Nanobody substitutions against a Devosia TNase-like protein

The target is a TNase-like domain-containing protein from Devosia, possibly a single domain of it.

Target sequence: MRLLTGAAITALMTLSAAAQEPMRMCHPGERNGPEKHCVVDGDTIWFYGANLRLQDFDTPEPTAHNSKCPQGQTALEVELAAQASARLLELINTRPFTVEQYGVDTTGNRWEGTVRIDGVDVGDILIEEGLAREWPDGSLFWC

Starting nanobody, numbered sequentially along the chain: DVQLVESGGGLVQPGGSLRLSCAASESILNNTRTAWYRQGPGEQRELVAVIRSFGITSYADSVKGRFTISRDNAKNMVYLLMSNLRPEDTAVYYCNRGPRAPWGQGTQVTVSS

Co-folded model of the target and the binder:
């Protein structure tokens, strides 16, 4: 099914994306809970209360103290961090997607997960668009 | 679970070439991340090369220009063509979908000076 309307009950798993609560950017200091449903940054989301680190890619950090750049955060890192977050949000809100939730990060109580946009790992899309790198050993090209 | 099986390792002289193969038991390699890793004696396993959707490839700096990762979707195979081999390329080579997936036995590459 190609239409995202509320009428098609039998094709409804593909309409599930259209019927799902839209994601937004997470607010700073927002409480955790089963209603939390938002994008933290380009590689981290909350999906109906589950904090998911999206596997096998890394996006730039929006703030300096989390930056992996050896000489400190660059202006390019800040710009690309914003673009990666916005792009992830746009893809989830405008295209069919799935979320795979697996593994538990015992140190942070985060799940490991994968988001697929039309069947394609969103990490592949972001890397191709210059908004992410291979994790953990990819180039920190935004430094 | 899908099994990835490594083969094609061996003993080779410095400057030589080898092609490693990564065979999947199912057609899951199409448009998915597959990577080659290696682990030398007493060392941590390190990422060597990655192939992703859209034919995106990436390489560790130590192998750029010498190694080529490729995929044959019809055969469910991922390859690592290693050229101009050096003694420091000696390692057990593994293919895997990611570092958290189960590891196979790997294939030994030995570059003997």

Every structure and binding effect described here was predicted by computation, not measured.

The first step was Ile56His, in the binder's CDR2, and it ranked about level with the starting design. Isoleucine had rested against target Ile127 and Glu128, both in a helix. Histidine kept only the Ile127 contact, and binder Ser53 lost its backbone hydrogen bond to target Asp124. These losses were apparently tolerable, but the starting design remained the incumbent, the design on which each new variant was built and against which it was judged.

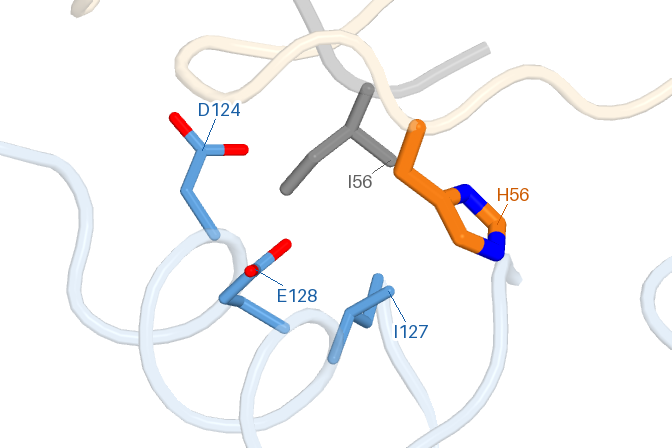
Ile56His beside target Asp124, Ile127 and Glu128, with the old side chain gray, the new one orange and target residues blue. Throughout, dashed lines are the polar contacts of just the one model drawn; some don't hold up in repeat predictions, and the text doesn't count them.

Phe54Asn, also in CDR2, ranked far worse. The phenyl ring had lain against target Val120, Asp124 and Glu128, whereas the variant could not be placed on the target with confidence. A small polar amide is probably a poor replacement for a broad nonpolar surface covering a valine and the carbon portions of acidic side chains.

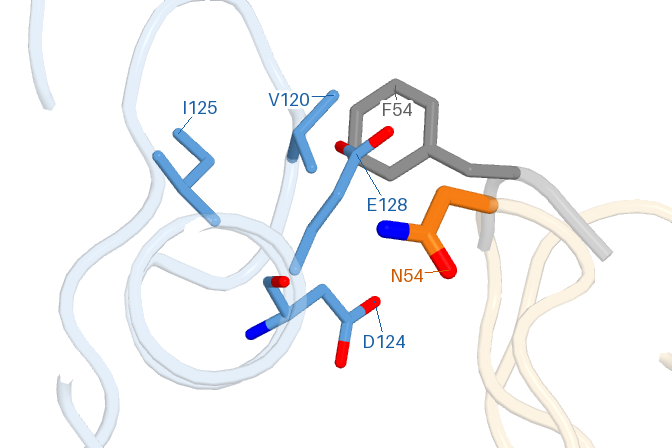
Phe54Asn overlaid on the incumbent's pose, with target Val120, Asp124, Ile125 and Glu128.

With Asn31Ile in CDR1, predicted binding weakened sharply. Asparagine had only grazed target Asp124, yet the variant had no reliable binding pose. So light a contact does not explain so large an effect.

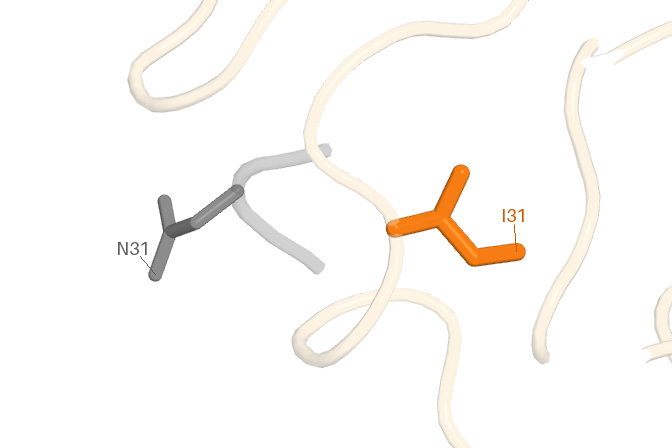
Asn31Ile overlaid on the incumbent's pose, with no target residue near enough to draw.

Ser58His, in CDR2, ranked far better. Serine had scarcely reached target Glu134, while histidine packed against both Glu134 and Asp137 in the same target loop. The larger ring likely filled space that serine left open, and its polar nitrogens suit acidic surroundings. This variant became the incumbent.

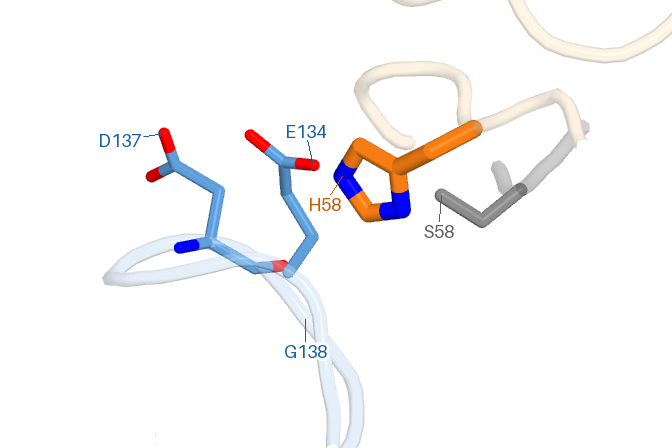
Ser58His with target Glu134, Asp137 and Gly138.

Arg52Lys, in CDR2, was predicted to weaken binding greatly. Arginine had formed salt bridges with target Asp124 and Glu134, hydrogen-bonded to the backbone of Asp56, and packed against Asp124 and Ile127. With lysine, no dependable pose emerged. Charge alone was evidently insufficient: arginine's flat guanidinium group can engage partners in several directions, which lysine's shorter reach and single amino group probably could not match.

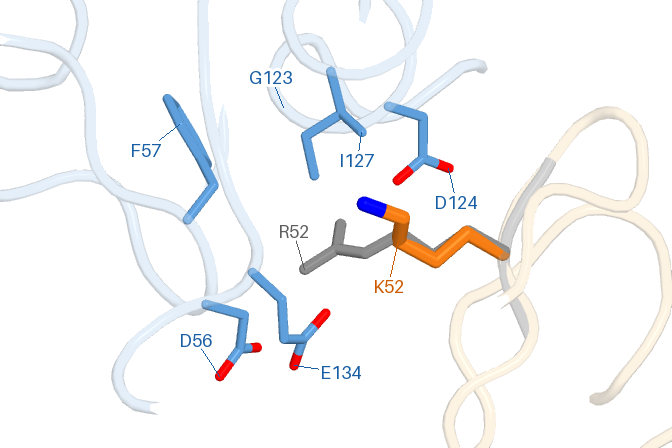
Arg52Lys overlaid on the incumbent's pose, with nearby target residues including Asp56, Asp124, Ile127 and Glu134.

Arg97Leu, in CDR3, left the ranking essentially unchanged. In the incumbent this arginine only brushed target Asp56, and leucine made no lasting contact with the target. The position seemed to contribute little, and Arg97 stayed.

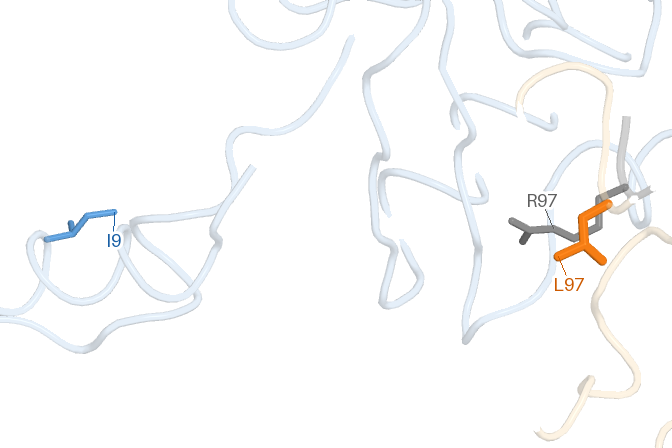
Arg97Leu with target Ile9.

Next door, Gly98Ser was predicted to strengthen binding. Glycine had made only glancing contact with target Asp56, and serine formed a hydrogen bond to it. A small hydroxyl group is a natural partner for aspartate, and the gain apparently outweighed the loss of a hydrogen bond from binder Asn31 to the backbone of target Gly119. Ser98 was carried forward alongside His58.

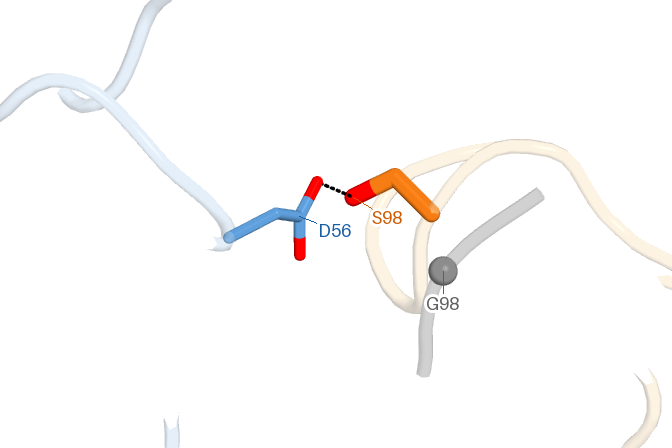
Gly98Ser with target Asp56.

Ile56Gln ranked worse than this incumbent. Isoleucine had packed against target Asp124, Ile127 and Glu128. Glutamine instead hydrogen-bonded to Glu128 and the Asp124 backbone, while binder Arg100 gained contact with target Gln55. The new bonds probably did not repay the lost packing, particularly on Ile127, which the tolerated histidine had preserved.

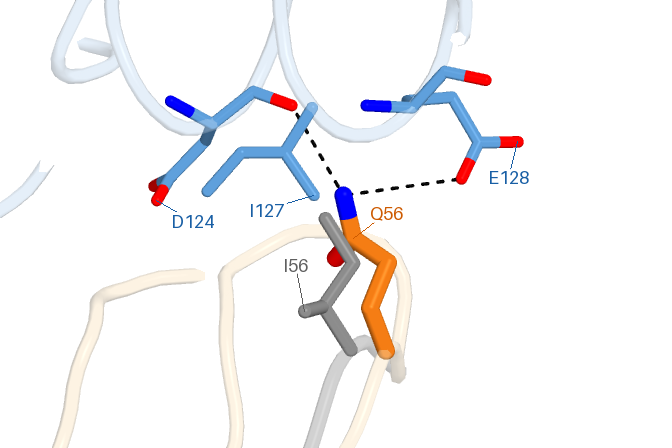
Ile56Gln with target Asp124, Ile127 and Glu128.

Ser98Trp lowered the ranking. Serine's hydrogen bond to target Asp56 disappeared, and tryptophan merely skimmed Gln55 and Asp56, although binder Pro99 picked up packing against target Tyr102. This polar site seemed to reward a well-placed hydrogen bond more than bulk, so serine was retained.

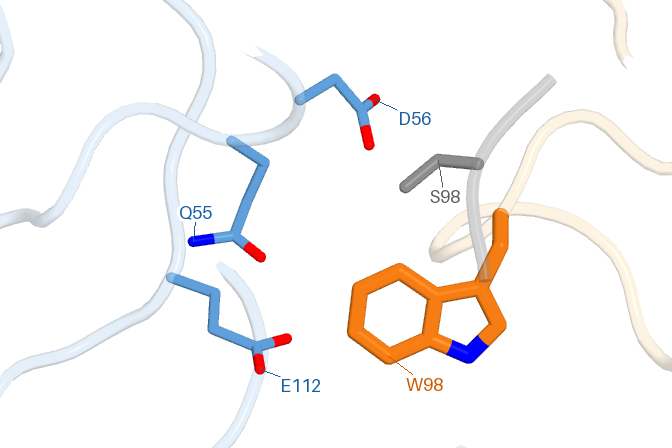
Ser98Trp with target Gln55, Asp56 and Glu112.

The combination Arg33Gly + Ile56Met + Arg100Tyr ranked far worse. Binder Arg33, in CDR1, had formed salt bridges with target Asp56 and Glu134, and Ile56 had covered part of the target helix. Arg100, in CDR3, had paired with target Glu112 and packed on Tyr102. The variant gave no trustworthy pose. Removing positive charges that faced acidic partners was a plausible cause, but the step could not apportion the damage among its substitutions.

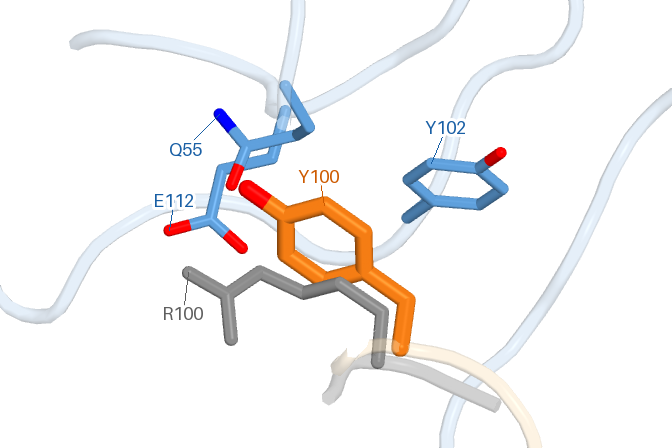
Arg100Tyr overlaid on the incumbent's pose, with target Gln55, Tyr102 and Glu112.

For Asn31Glu + Arg33Tyr + Arg97Ile, the prediction was much weaker binding. Binder Asn31 had lightly touched target Arg116, Gly119, Asp121 and Asp124, and Arg97 had sat near the like-charged target Arg116. The variant, whose position on the target was uncertain, lacked Arg33's salt bridges and carried a new carboxylate at a site near target aspartates. Either could have outweighed any relief of repulsion at position 97.

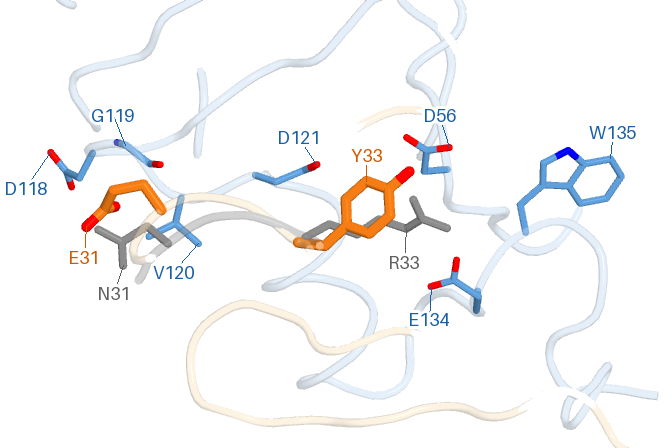
Arg33Tyr and Asn31Glu overlaid on the incumbent's pose, with nearby target residues including Asp56, Asp121 and Glu134.

Arg33Glu on its own ranked far below the incumbent. Arginine had packed on target Asp56 and paired with both Asp56 and Glu134, and the glutamate variant could not be docked convincingly. Reversing the charge presumably turned attraction into repulsion. This isolated position 33 as sensitive, though it did not show how much a neutral replacement alone would cost.

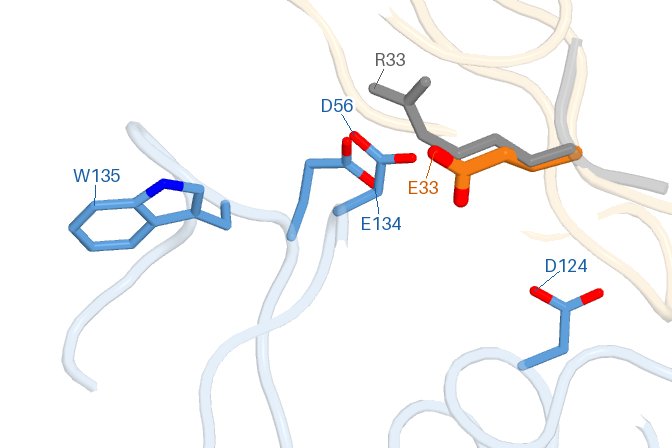
Arg33Glu overlaid on the incumbent's pose, with target Asp56, Asp124, Glu134 and Trp135.

Asn31Tyr + Phe54Leu + Ile56Gly brought a steep fall in the ranking. Binder Tyr31 replaced asparagine's light contacts with packing on target Gly119 and a backbone hydrogen bond to Arg116. Leu54 reached the same target residues as phenylalanine had: Val120, Asp124, Ile125 and Glu128. Gly56, however, gave up isoleucine's hold on the helix, and binder Ser53 stopped packing on Asp124. Thinner coverage of the helix was a reasonable explanation, although no one substitution could be blamed.

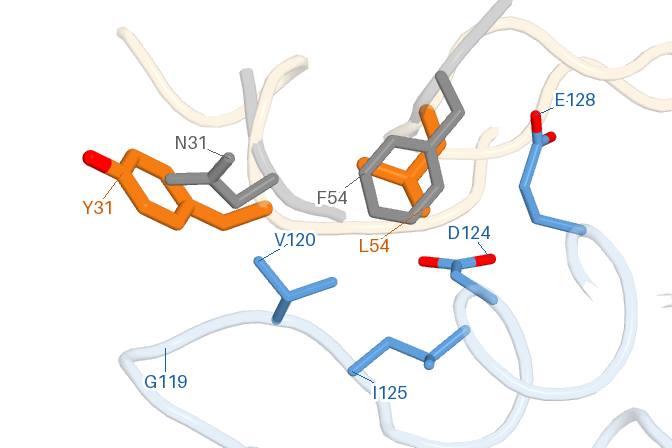
Phe54Leu and Asn31Tyr with target Gly119, Val120, Asp124, Ile125 and Glu128.

Ser53Thr, in CDR2, was predicted to weaken binding. Threonine kept serine's packing and its backbone and side-chain hydrogen bonds with target Asp124, and it added contact with Val120. The contacts therefore did not account for the decline; the extra methyl group may have been awkward in a snug site.

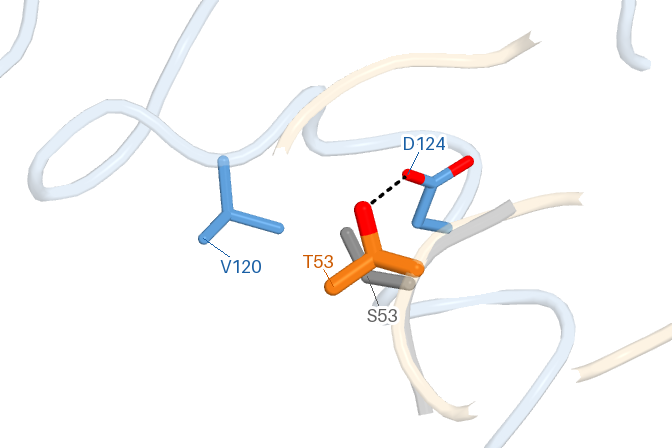
Ser53Thr with target Val120 and Asp124.

Arg33Ile + Arg52Asn + Phe54Leu ranked far worse. The two binder arginines had together supplied salt bridges to target Asp56, Asp124 and Glu134, with Phe54 lying on the neighboring helix. No credible pose was found for the variant. This agreed with the sensitivity each position had shown alone, without revealing which substitution mattered most here.

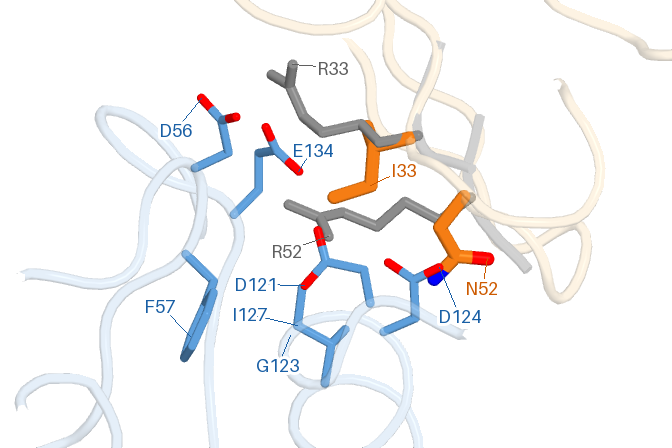
Arg52Asn and Arg33Ile overlaid on the incumbent's pose, with nearby target residues including Asp56, Asp124, Ile127 and Glu134.

His58Lys ranked worse. In the incumbent, histidine packed on target Glu134 and Asp137 and hydrogen-bonded to Asp137; lysine retained only the Glu134 packing. Elsewhere, binder Leu47 gained contact with Asp137, and binder Asn31 gained a backbone hydrogen bond to target Arg116, but these did not make up the difference. Even on an acidic loop, the ring's fit appeared to matter more than a full positive charge.

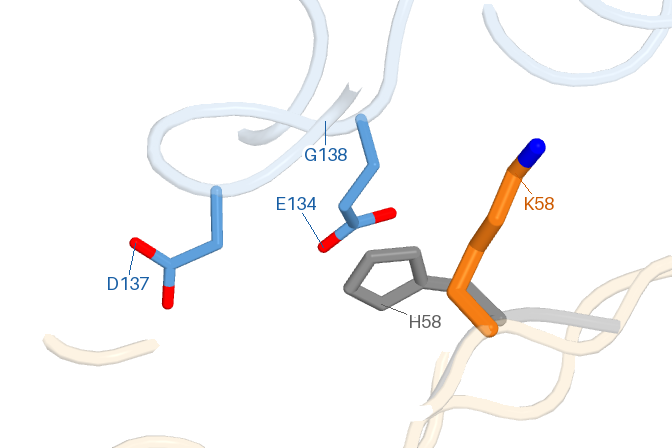
His58Lys with target Glu134, Asp137 and Gly138.

Thr32Asp + Thr57Ile + Arg100Asn ranked better. In CDR1, threonine had only just reached target Arg116, whereas Asp32 formed a salt bridge with it. Position 57, in CDR2, had no persistent target contact before or after. Asn100 exchanged arginine's salt bridge with target Glu112 for hydrogen bonds to Gln55 and Glu112, while still packing on Tyr102. Binder Ser98 also gained a hydrogen bond to Gln55. The new charge pair and the richer polar network could each have helped, but neither was tested separately. All three substitutions entered the incumbent.

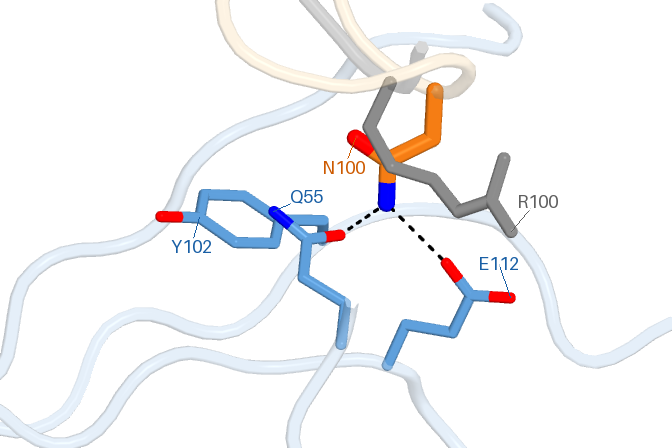
Arg100Asn with target Gln55, Tyr102 and Glu112.

Ile56Val + Ala101Phe + Pro102Asn was predicted to weaken binding substantially. Valine, one carbon shorter than isoleucine, hardly reached target Ile127 and Glu128 and lost the packing on Asp124. Binder positions 101 and 102, in CDR3, made no sustained target contact in either design. The lost helix packing was the visible change, but replacing a proline and adding a bulky ring could also have reshaped CDR3, so the cause remained unresolved.

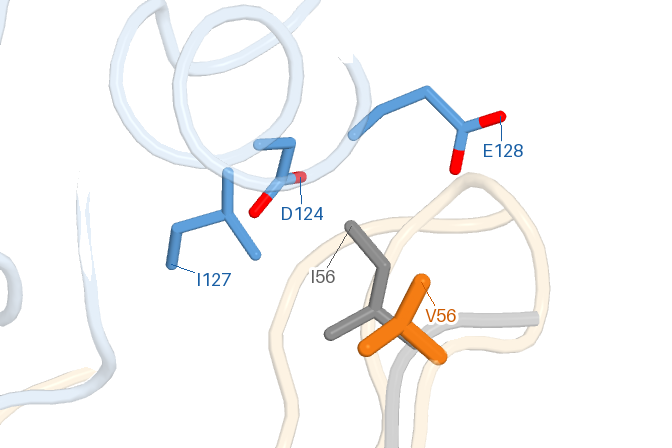
Ile56Val with target Asp124, Ile127 and Glu128.

The best design overall carried Thr32Asp + Thr57Ile + Ser58His + Gly98Ser + Arg100Asn. It ranked far better than the starting nanobody, and its interface was predicted with confidence.

Final sequence: DVQLVESGGGLVQPGGSLRLSCAASESILNNDRTAWYRQGPGEQRELVAVIRSFGIIHYADSVKGRFTISRDNAKNMVYLLMSNLRPEDTAVYYCNRSPNAPWGQGTQVTVSS

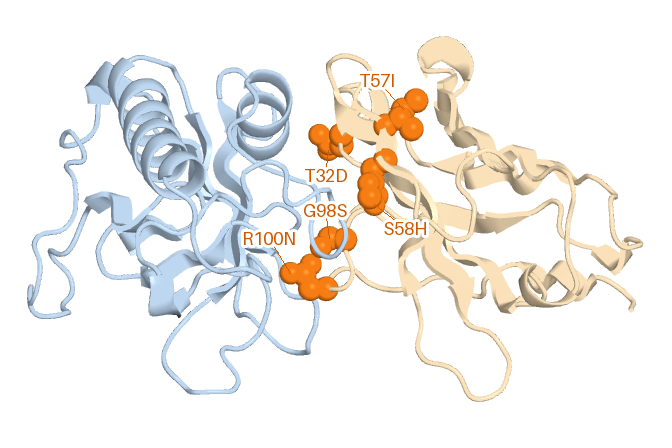
The final complex, with the target pale blue, the binder pale orange and side chains that differ from the start as orange spheres.

The predictions favor a binder that meets the target's acidic center, Asp56, Asp124 and Glu134, with arginines at positions 33 and 52. Along the target helix they favor a small serine at 53 bonding to Asp124, an aromatic ring at 54 over Val120, Ile125 and Glu128, and a side chain at 56 that packs on Ile127, as isoleucine did. Around this core, histidine at 58 suited the target's Glu134 and Asp137 loop, and serine at 98 suited Gln55 and Asp56. Aspartate at 32 facing target Arg116 and asparagine at 100 facing Gln55 and Glu112 were favored only as part of a set that included Ile57.

The predictions argue against reversing the charge at binder position 33, putting a small polar residue at 54, trading packing for hydrogen bonds at 56, or placing a bulky ring at 98. They also discourage lysine at 52 or 58, threonine at 53 and isoleucine at 31. On this largely acidic surface, the favored side chains matched their partners in shape and reach as well as in charge.